# Mutations in a helical minibinder against lysozyme

The binder covered a mostly helical patch of lysozyme, where glycine and alanine left the backbone exposed beside a methionine and a leucine, and arginines bordered the site. All structures and binding effects described here were predicted, not measured.

Target sequence: MQLSAAGLDLIRRSEGFRGQVYIDVAGFRTIGYGHRVTSNETFSEGIDEAHAEVLLAGDVRRAEQMVGRLVQVKLTQGQFDALVDFCFNLGAGRLAASTLLRELNAGQYDAAGEQLLYWVYAGGEVNAGLRARRAAEFELWTRGEGKAGAAAA

Starting binder, 75 residues: MFEELKEALKRFSEATKDFELEEIKDLIQDFIKDYLDEFKKIDYETFKKLIKEFFGENYEEILNLFFEVFKEILR

In silico complex, binder last:
């Protein structure tokens, strides 16, 4: 499965573009659309958006691969997009260690979707940006769970 | 306290029980980075005990993978 345009737009909006290296809230050197700078990389003159999109594509591919490996049940496109954004934002290690993943792999799709909404803390405090991001993930999750042919009751 | 790391390790072991060792090593890199502050506070004997509890018969191989990645991250 691949991230949809809607999922990619969520990542871009949530990360924002930064043309110069900065230190994120977790203390990691970061550039572009949330790209964590590795020890083998240097960006002393910064990057433009075209370069940031190349980095984003690689980071998204890794997140897609980790979601595909960790999730053992079928996903709608919206559910996949939500999890790719979750993994991109919070880390594959956190996804692997989450109640969300355990419930999802047990077939509890609604319970797993609700677990997204709990991941809202930065430094021990609720963060408005994280809350908004989790809500956007939840919207994708519930949109993708719509029943085929179901009409409003 | 170590309750958050203990729960995280338990769920990590459940999520990876069917993984090949190479796959587990790759994800251990992410896991250590995600929980780095908690890992800095745990002593070796407590960590070994948790790995043995959660990974069972394979615990020595898993413990070795964690230390391999620790060496890489903490160089």
């Amino acid at each position: 499965m691949q991230l949809s345009a809607a999922g990619l737009d969520l990542i871009r909006r949530s990360e924002g573009f930064r043309g110069q290296v900065y230190i994120d809230v977790a203390g990691f050197r970061t550039i572009g659309y949330g790209h964590r700078v590795t020890s083998n990389e240097t960006f002393s003159e910064g990057i433009d958006e075209a370069h940031a999109e190349v980095l984003l594509a690689g980071d998204v591919r890794r997140a897609e691969q980790m979601v595909g490996r960790l999730v053992q049940v079928k996903l709608t496109q919206g559910q996949f997009d939500a999890l790719v954004d979750f993994c991109f934002n919070l880390g594959a290690g956190r996804l692997a260690a989450s109640t969300l993943l355990r419930e999802l792999n047990a077939g509890q799709y609604d319970a797993a979707g609700e677990q997204l909404l709990y991941w809202v803390y930065a430094g021990g405090e609720v963060n408005a940006g994280l809350r908004a991001r989790r809500a956007a993930e939840f919207e994708l999750w519930t949109r993708g769970e719509g029943k085929a042919g179901a009409a409003a009751a | 306290m170590f309750e958050e790391l203990k729960e995280a390790l338990k769920r990590f072991s459940e999520a990876t029980k069917d993984f090949e060792l190479e796959e587990i090593k790759d994800l251990i890199q992410d896991f250590i980075k995600d929980y780095l502050d908690e890992f800095k506070k745990i002593d070796y004997e407590t960590f070994k005990k948790l790995i043995k509890e959660f990974f069972g018969e394979n615990y020595e191989e898993i413990l070795n993978l964690f230390f391999e990645v620790f060496k890489e991250i903490l160089r």

The binder's first helix lay against target A96, A97 and R102. Its second helix set hydrophobic side chains against target M66 and the small residues nearby, and acidic ones toward target R62, R69 and R94.

## E23Y + D30Y + Y35W

Binder E23 and D30 formed salt bridges with target R69 and R62, respectively, while binder Y35 rested on target R94 and A97. With all three mutated, the design ranked far worse than the start. It could not be placed reliably, perhaps because bulky rings had replaced both acids.

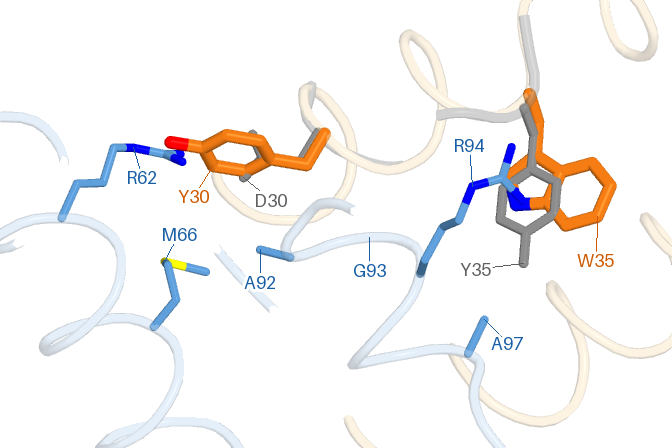
D30Y and Y35W overlaid on the earlier pose near target R62, R94 and A97, with old side chains gray, new ones orange and target residues blue. The close-ups each come from a single predicted structure, whose polar contacts are dashed; the description keeps to bonds found in a majority of the models.

## L27I

Binder L27, in the second helix, nestled among target M66, A92 and A96. Isoleucine was predicted to impair binding. Of these contacts it kept only M66, suggesting that a side chain branched near the backbone reached the alanines poorly.

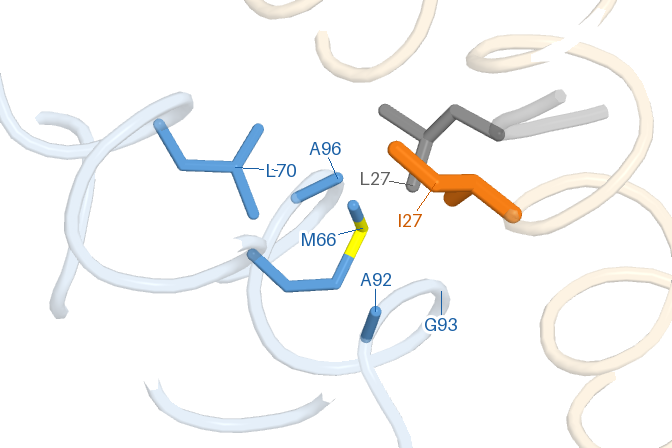
L27I beside target M66, A92 and A96.

## L27V

Valine shortened the same leucine between target M66, A92 and A96. The design ranked worse than the start. V27 only grazed those residues, again pointing to a need for leucine's reach and shape.

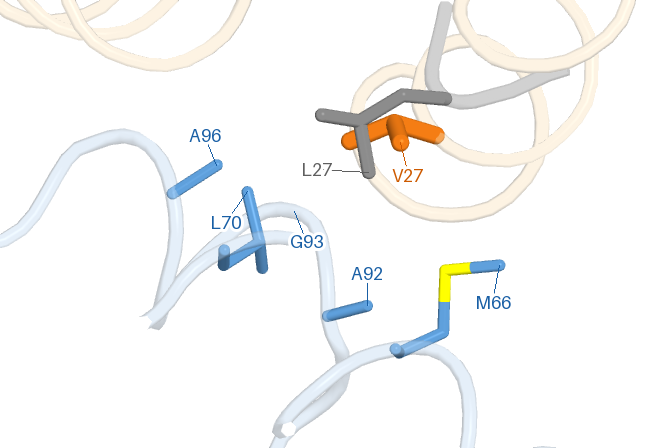
L27V beside target M66, A92 and A96.

## A8L

Binder A8, in the first helix, scarcely reached target A97. Leucine was predicted to improve binding, and this design became the running best. L8 settled against A97, which binder F31 and Y35 no longer contacted, and binder D34 gained a salt bridge with target R94. The larger side chain probably filled space that alanine had left open.

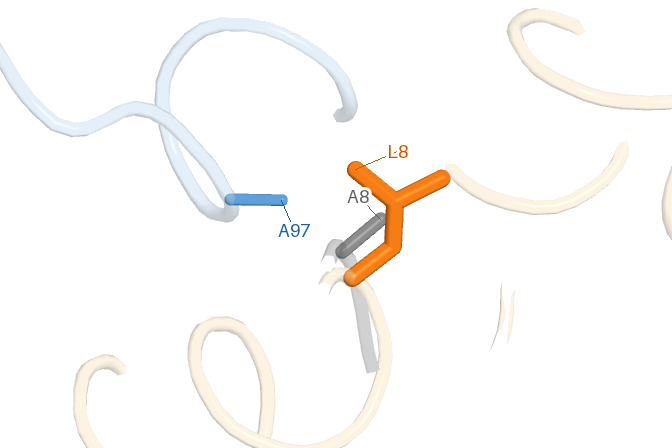
A8L next to target A97.

## D34K

Binder D34, in the second helix, hydrogen-bonded to the backbone of target G93 and R94 and paired with the charge of R94. Lysine was predicted to be severely damaging, and no dependable pose emerged. Aspartate likely capped the start of a target helix, accepting hydrogen bonds from exposed NH groups, which a positively charged lysine side chain cannot do.

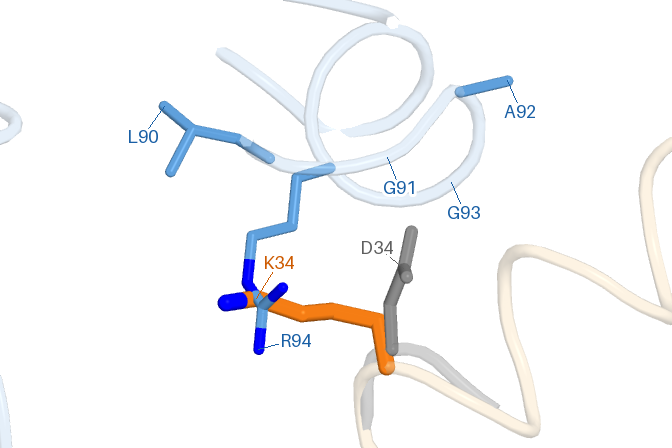
D34K overlaid on the earlier pose near target G91, G93 and R94.

## F19L + D30L + K33R

Binder F19, in a loop, lay against target R69 and L70. Binder D30 bridged to target R62, and binder K33 brushed target F28. The combination ranked worse than the running best. L19 hardly reached R69, L30 met target M66, and R33 found no lasting partner. Losing the R62 bridge may have contributed, though no mutation was isolated.

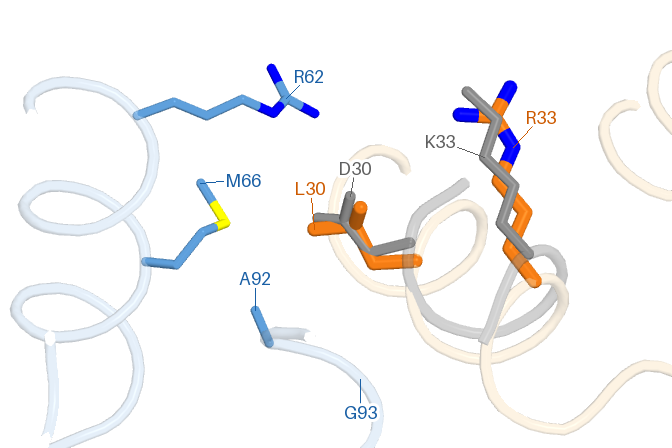
D30L and K33R with target R62, M66 and A92.

## F31L

Binder F31, in the second helix, covered target G93. Leucine was predicted to be damaging. It contacted target A97 instead, the binder shifted, and binder D30 lost its bridge to target R62. A flat ring probably suited the exposed glycine backbone better than a branched chain did.

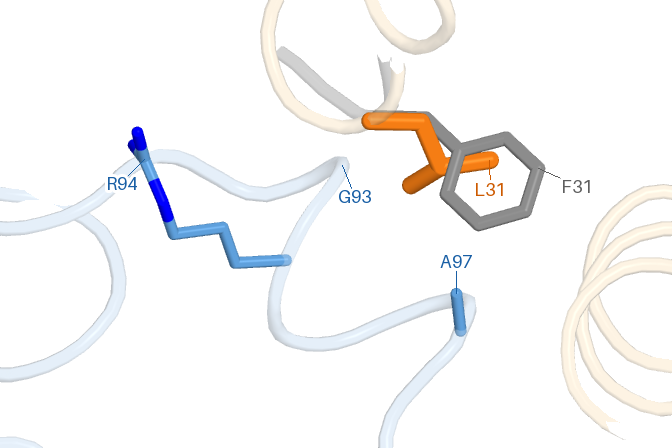
F31L near target G93, R94 and A97, with the old binder overlaid on the new pose.

## L8Y

Tyrosine replaced the binder leucine resting on target A97. The design ranked far below the running best. Y8 still touched A97, but the pose moved, separating binder L27 from target A96 and breaking the bridge from binder D30 to target R62. The ring may have been too bulky for a space that accommodated leucine.

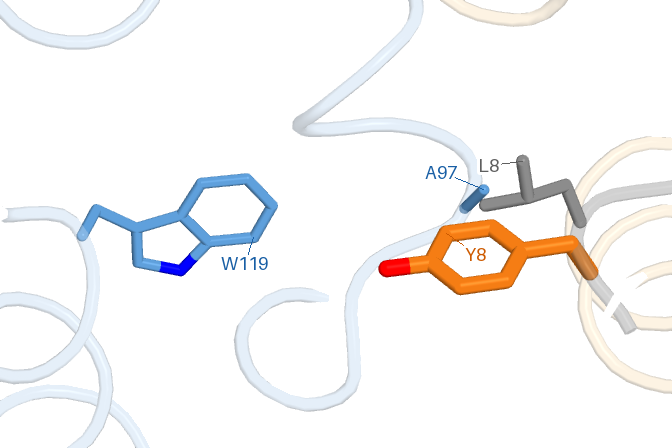
L8Y with target A97 and W119.

## F2H

Binder F2, early in the first helix, had no persistent contact with the target. Histidine was predicted to be tolerated, ranking about the same, and was not carried forward. It found no partner either, which probably explained the indifference.

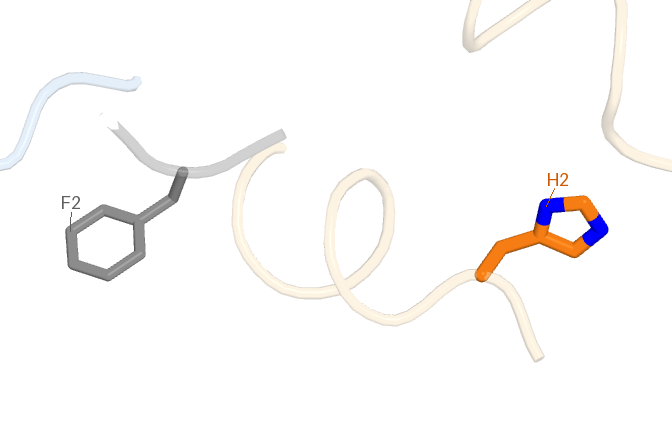
F2H, with the old binder overlaid on the new pose and no target residue close enough to draw.

## R11N + F12Y + F31Q

Binder R11 touched target A97 and hydrogen-bonded to target T99, near the like charge of R102. Binder F12 skimmed target A96 and A97, and binder F31 covered target G93. The mutations were predicted to impair binding greatly.

N11 hydrogen-bonded to target R102 and the A97 backbone, Y12 lay across target G93, A96 and A97, and Q31 met target G93 and R94. However, binder L8 left A97, and binder D34 lost its bond to G93. Those losses, or removal of the ring at 31, may have outweighed the new contacts.

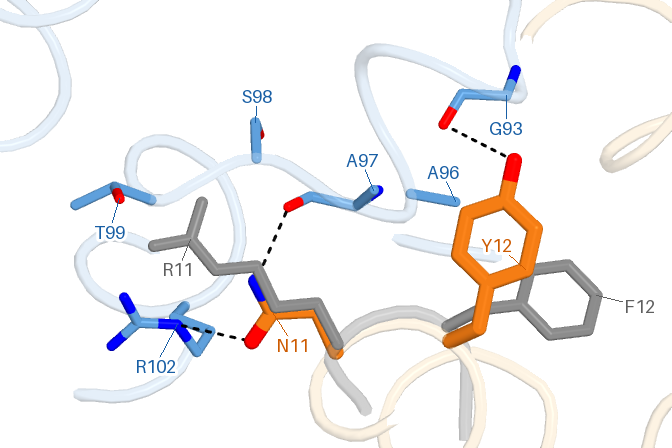
R11N and F12Y near target A96, A97, T99 and R102.

## F19Y + L27M + Y35R

Binder F19 contacted target R69 and L70, binder L27 met target A92 and A96, and binder Y35 leaned on target R94. This design ranked far worse, leaving its placement uncertain. An arginine beside R94 could have been repelled, but the three effects could not be separated.

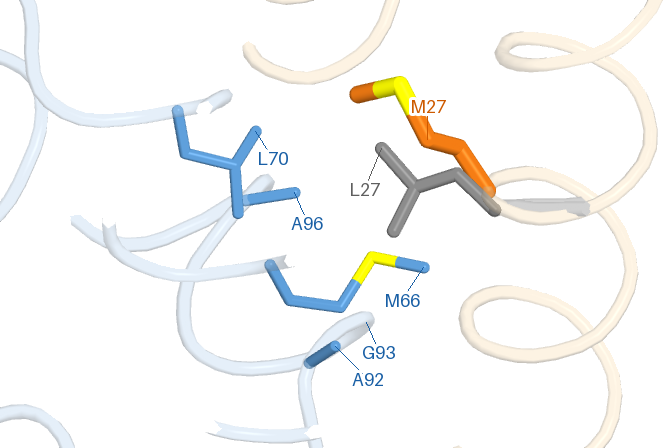
L27M overlaid on the earlier pose near target M66, A92 and A96.

## F19L + Y44E + V69A

Binder F19 lay against target R69 and L70, whereas binder Y44 and V69, in the fourth and fifth helices, had no stable target contacts. The combination was predicted to be advantageous and became the running best.

L19 kept the R69 contact, while binder E44 and A69 stayed out of the interface. Binder D26 took over the salt bridge to target R69 from binder E23, and binder F12 settled onto target A96. The contacts did not clearly explain the gain, since similar D26 and F12 contacts had appeared in the lower-ranking F19L + D30L + K33R.

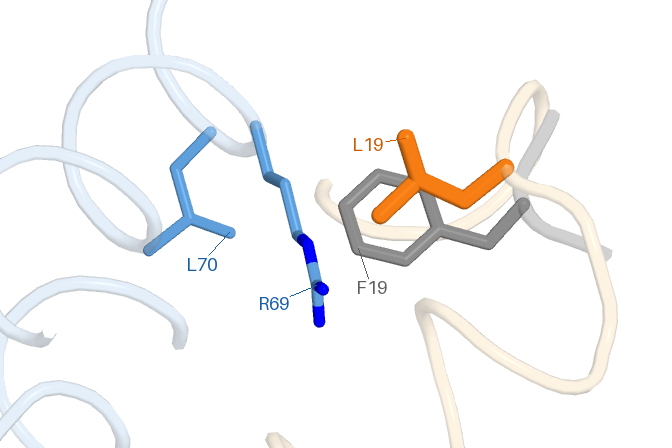
F19L beside target R69 and L70.

## D30A + D34E + L65M

Binder D30 engaged target R62 and A92, binder D34 held target G93 and R94, and binder L65 lay outside the interface in the fifth helix. Together the mutations were predicted to be highly damaging. A30 merely grazed G93, and E34 kept the backbone hydrogen bonds without the R94 salt bridge. Losing the charge pairing with both arginines was a plausible cause.

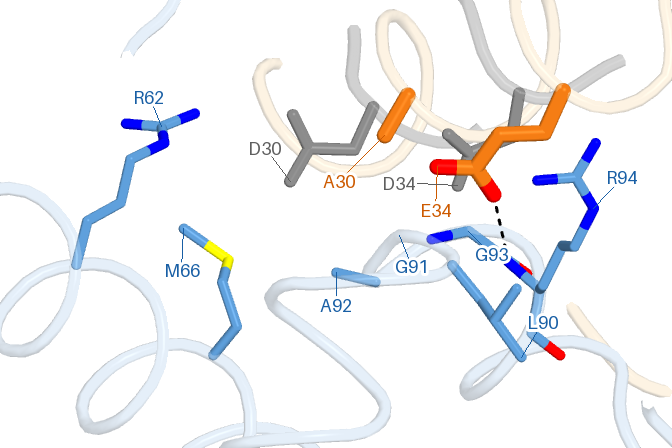
D30A and D34E near target R62, G93 and R94.

## D34E

Here glutamate alone replaced binder D34, the partner of target G91, G93 and R94. The design ranked worse than the running best. E34 added a hydrogen bond to the target A92 backbone but lost the R94 salt bridge, so the shorter aspartate apparently fitted better. The milder drop suggested that D30A or L65M had added to the damage in the preceding design.

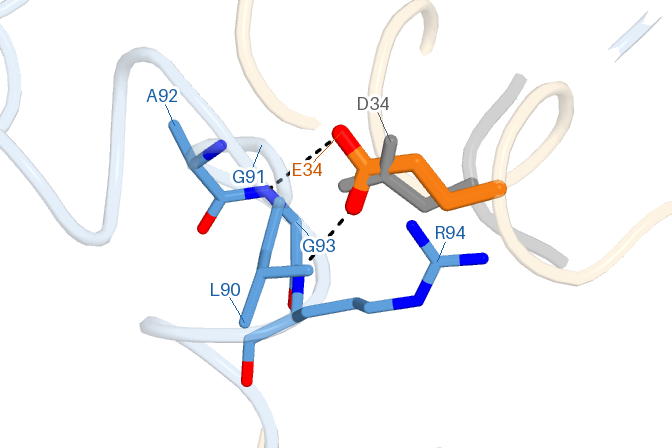
D34E beside target G91, A92, G93 and R94.

## R11G + E23D + D34Y

Binder R11 contacted target A97 and T99, binder E23 met target R69, and binder D34 bonded to the target backbone at G93 and R94. The design ranked far worse. In a shifted pose, G11 only brushed target A96, D23 bridged to R69, and Y34 lay against target R94 and W119 without the backbone bonds. Their loss likely mattered, and glycine may also have loosened the binder's first helix.

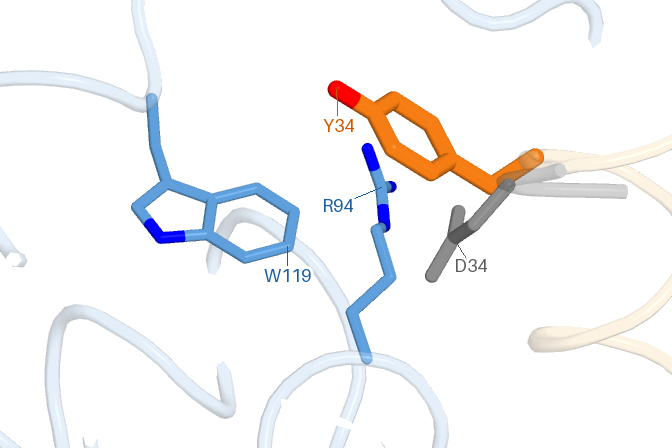
D34Y near target R94 and W119, with the old binder overlaid on the new pose.

## E7H + T16V + D26E

In the first helix, binder E7 grazed target R102 and binder T16 had no regular partner. Binder D26 bridged to target R69. The mutations were predicted to be tolerated, with little change in rank, and were not kept. H7 and V16 made no lasting contact, while E26 touched target M66 and preserved the bridge, suggesting that either acid could serve.

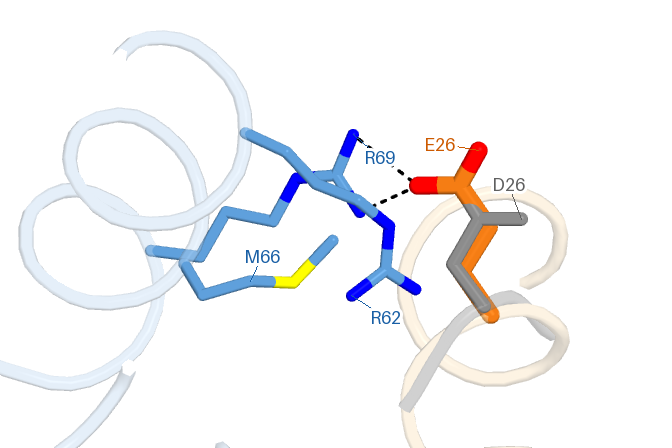
D26E with target R62, M66 and R69.

## E7D + R11M + L19E

Binder E7 skimmed target R102, binder R11 hydrogen-bonded to target T99, and binder L19 rested on target R69. This set was predicted to impair binding severely. No trustworthy pose was available to explain it, although methionine could not have donated arginine's hydrogen bond, and glutamate offered less hydrophobic surface than leucine.

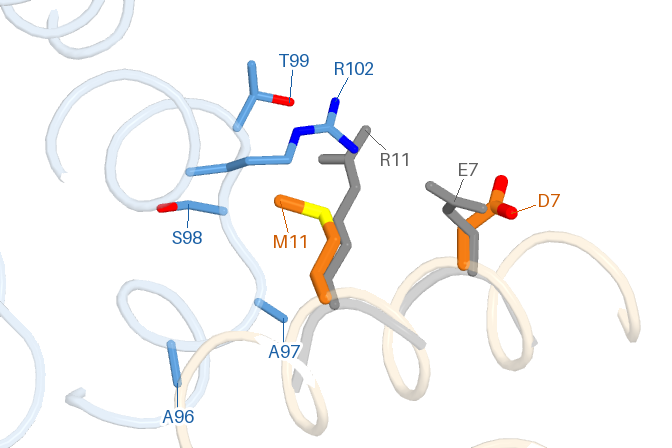
E7D and R11M overlaid on the earlier pose near target A97, T99 and R102.

## A8L + F19L + Y44E + V69A

The best design overall carried these four mutations. It ranked far better than the start, and its interface was predicted with confidence.

Final sequence: MFEELKELLKRFSEATKDLELEEIKDLIQDFIKDYLDEFKKIDEETFKKLIKEFFGENYEEILNLFFEAFKEILR

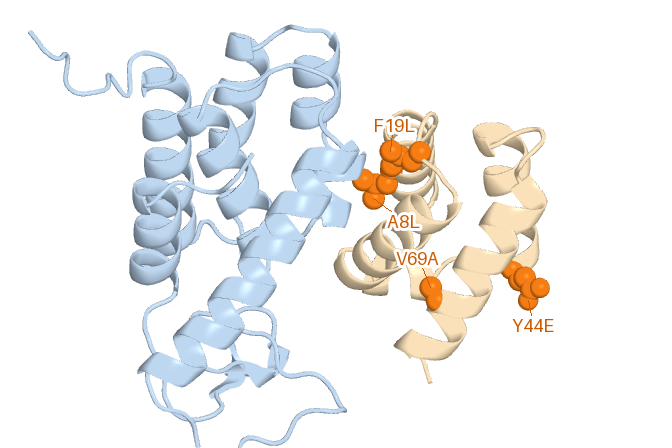
The final complex, with the target pale blue, the binder pale orange and side chains that differ from the start as orange spheres.

## What the predictions favored

The predictions favored an acidic second helix facing the target's arginines. The clearest preference was for aspartate at binder position 34, bonded to the backbone of target G93 and R94, where even glutamate ranked worse. Binder D30 paired with target R62, and every design replacing it ranked lower, though always alongside other mutations. Either acid appeared to serve at binder position 26, opposite target R69.

The hydrophobic contacts depended on shape. The favored binder residues were leucine at 8 against target A97, leucine at 27 against target M66 and L70, and phenylalanine at 31 over target G93. Binder R11, F12, A15, L19, E23 and Y35 completed the interface, but none was tested alone.

The changes to avoid, on these predictions, were a positive or longer side chain at 34, isoleucine or valine at 27, tyrosine at 8 and loss of the ring at 31.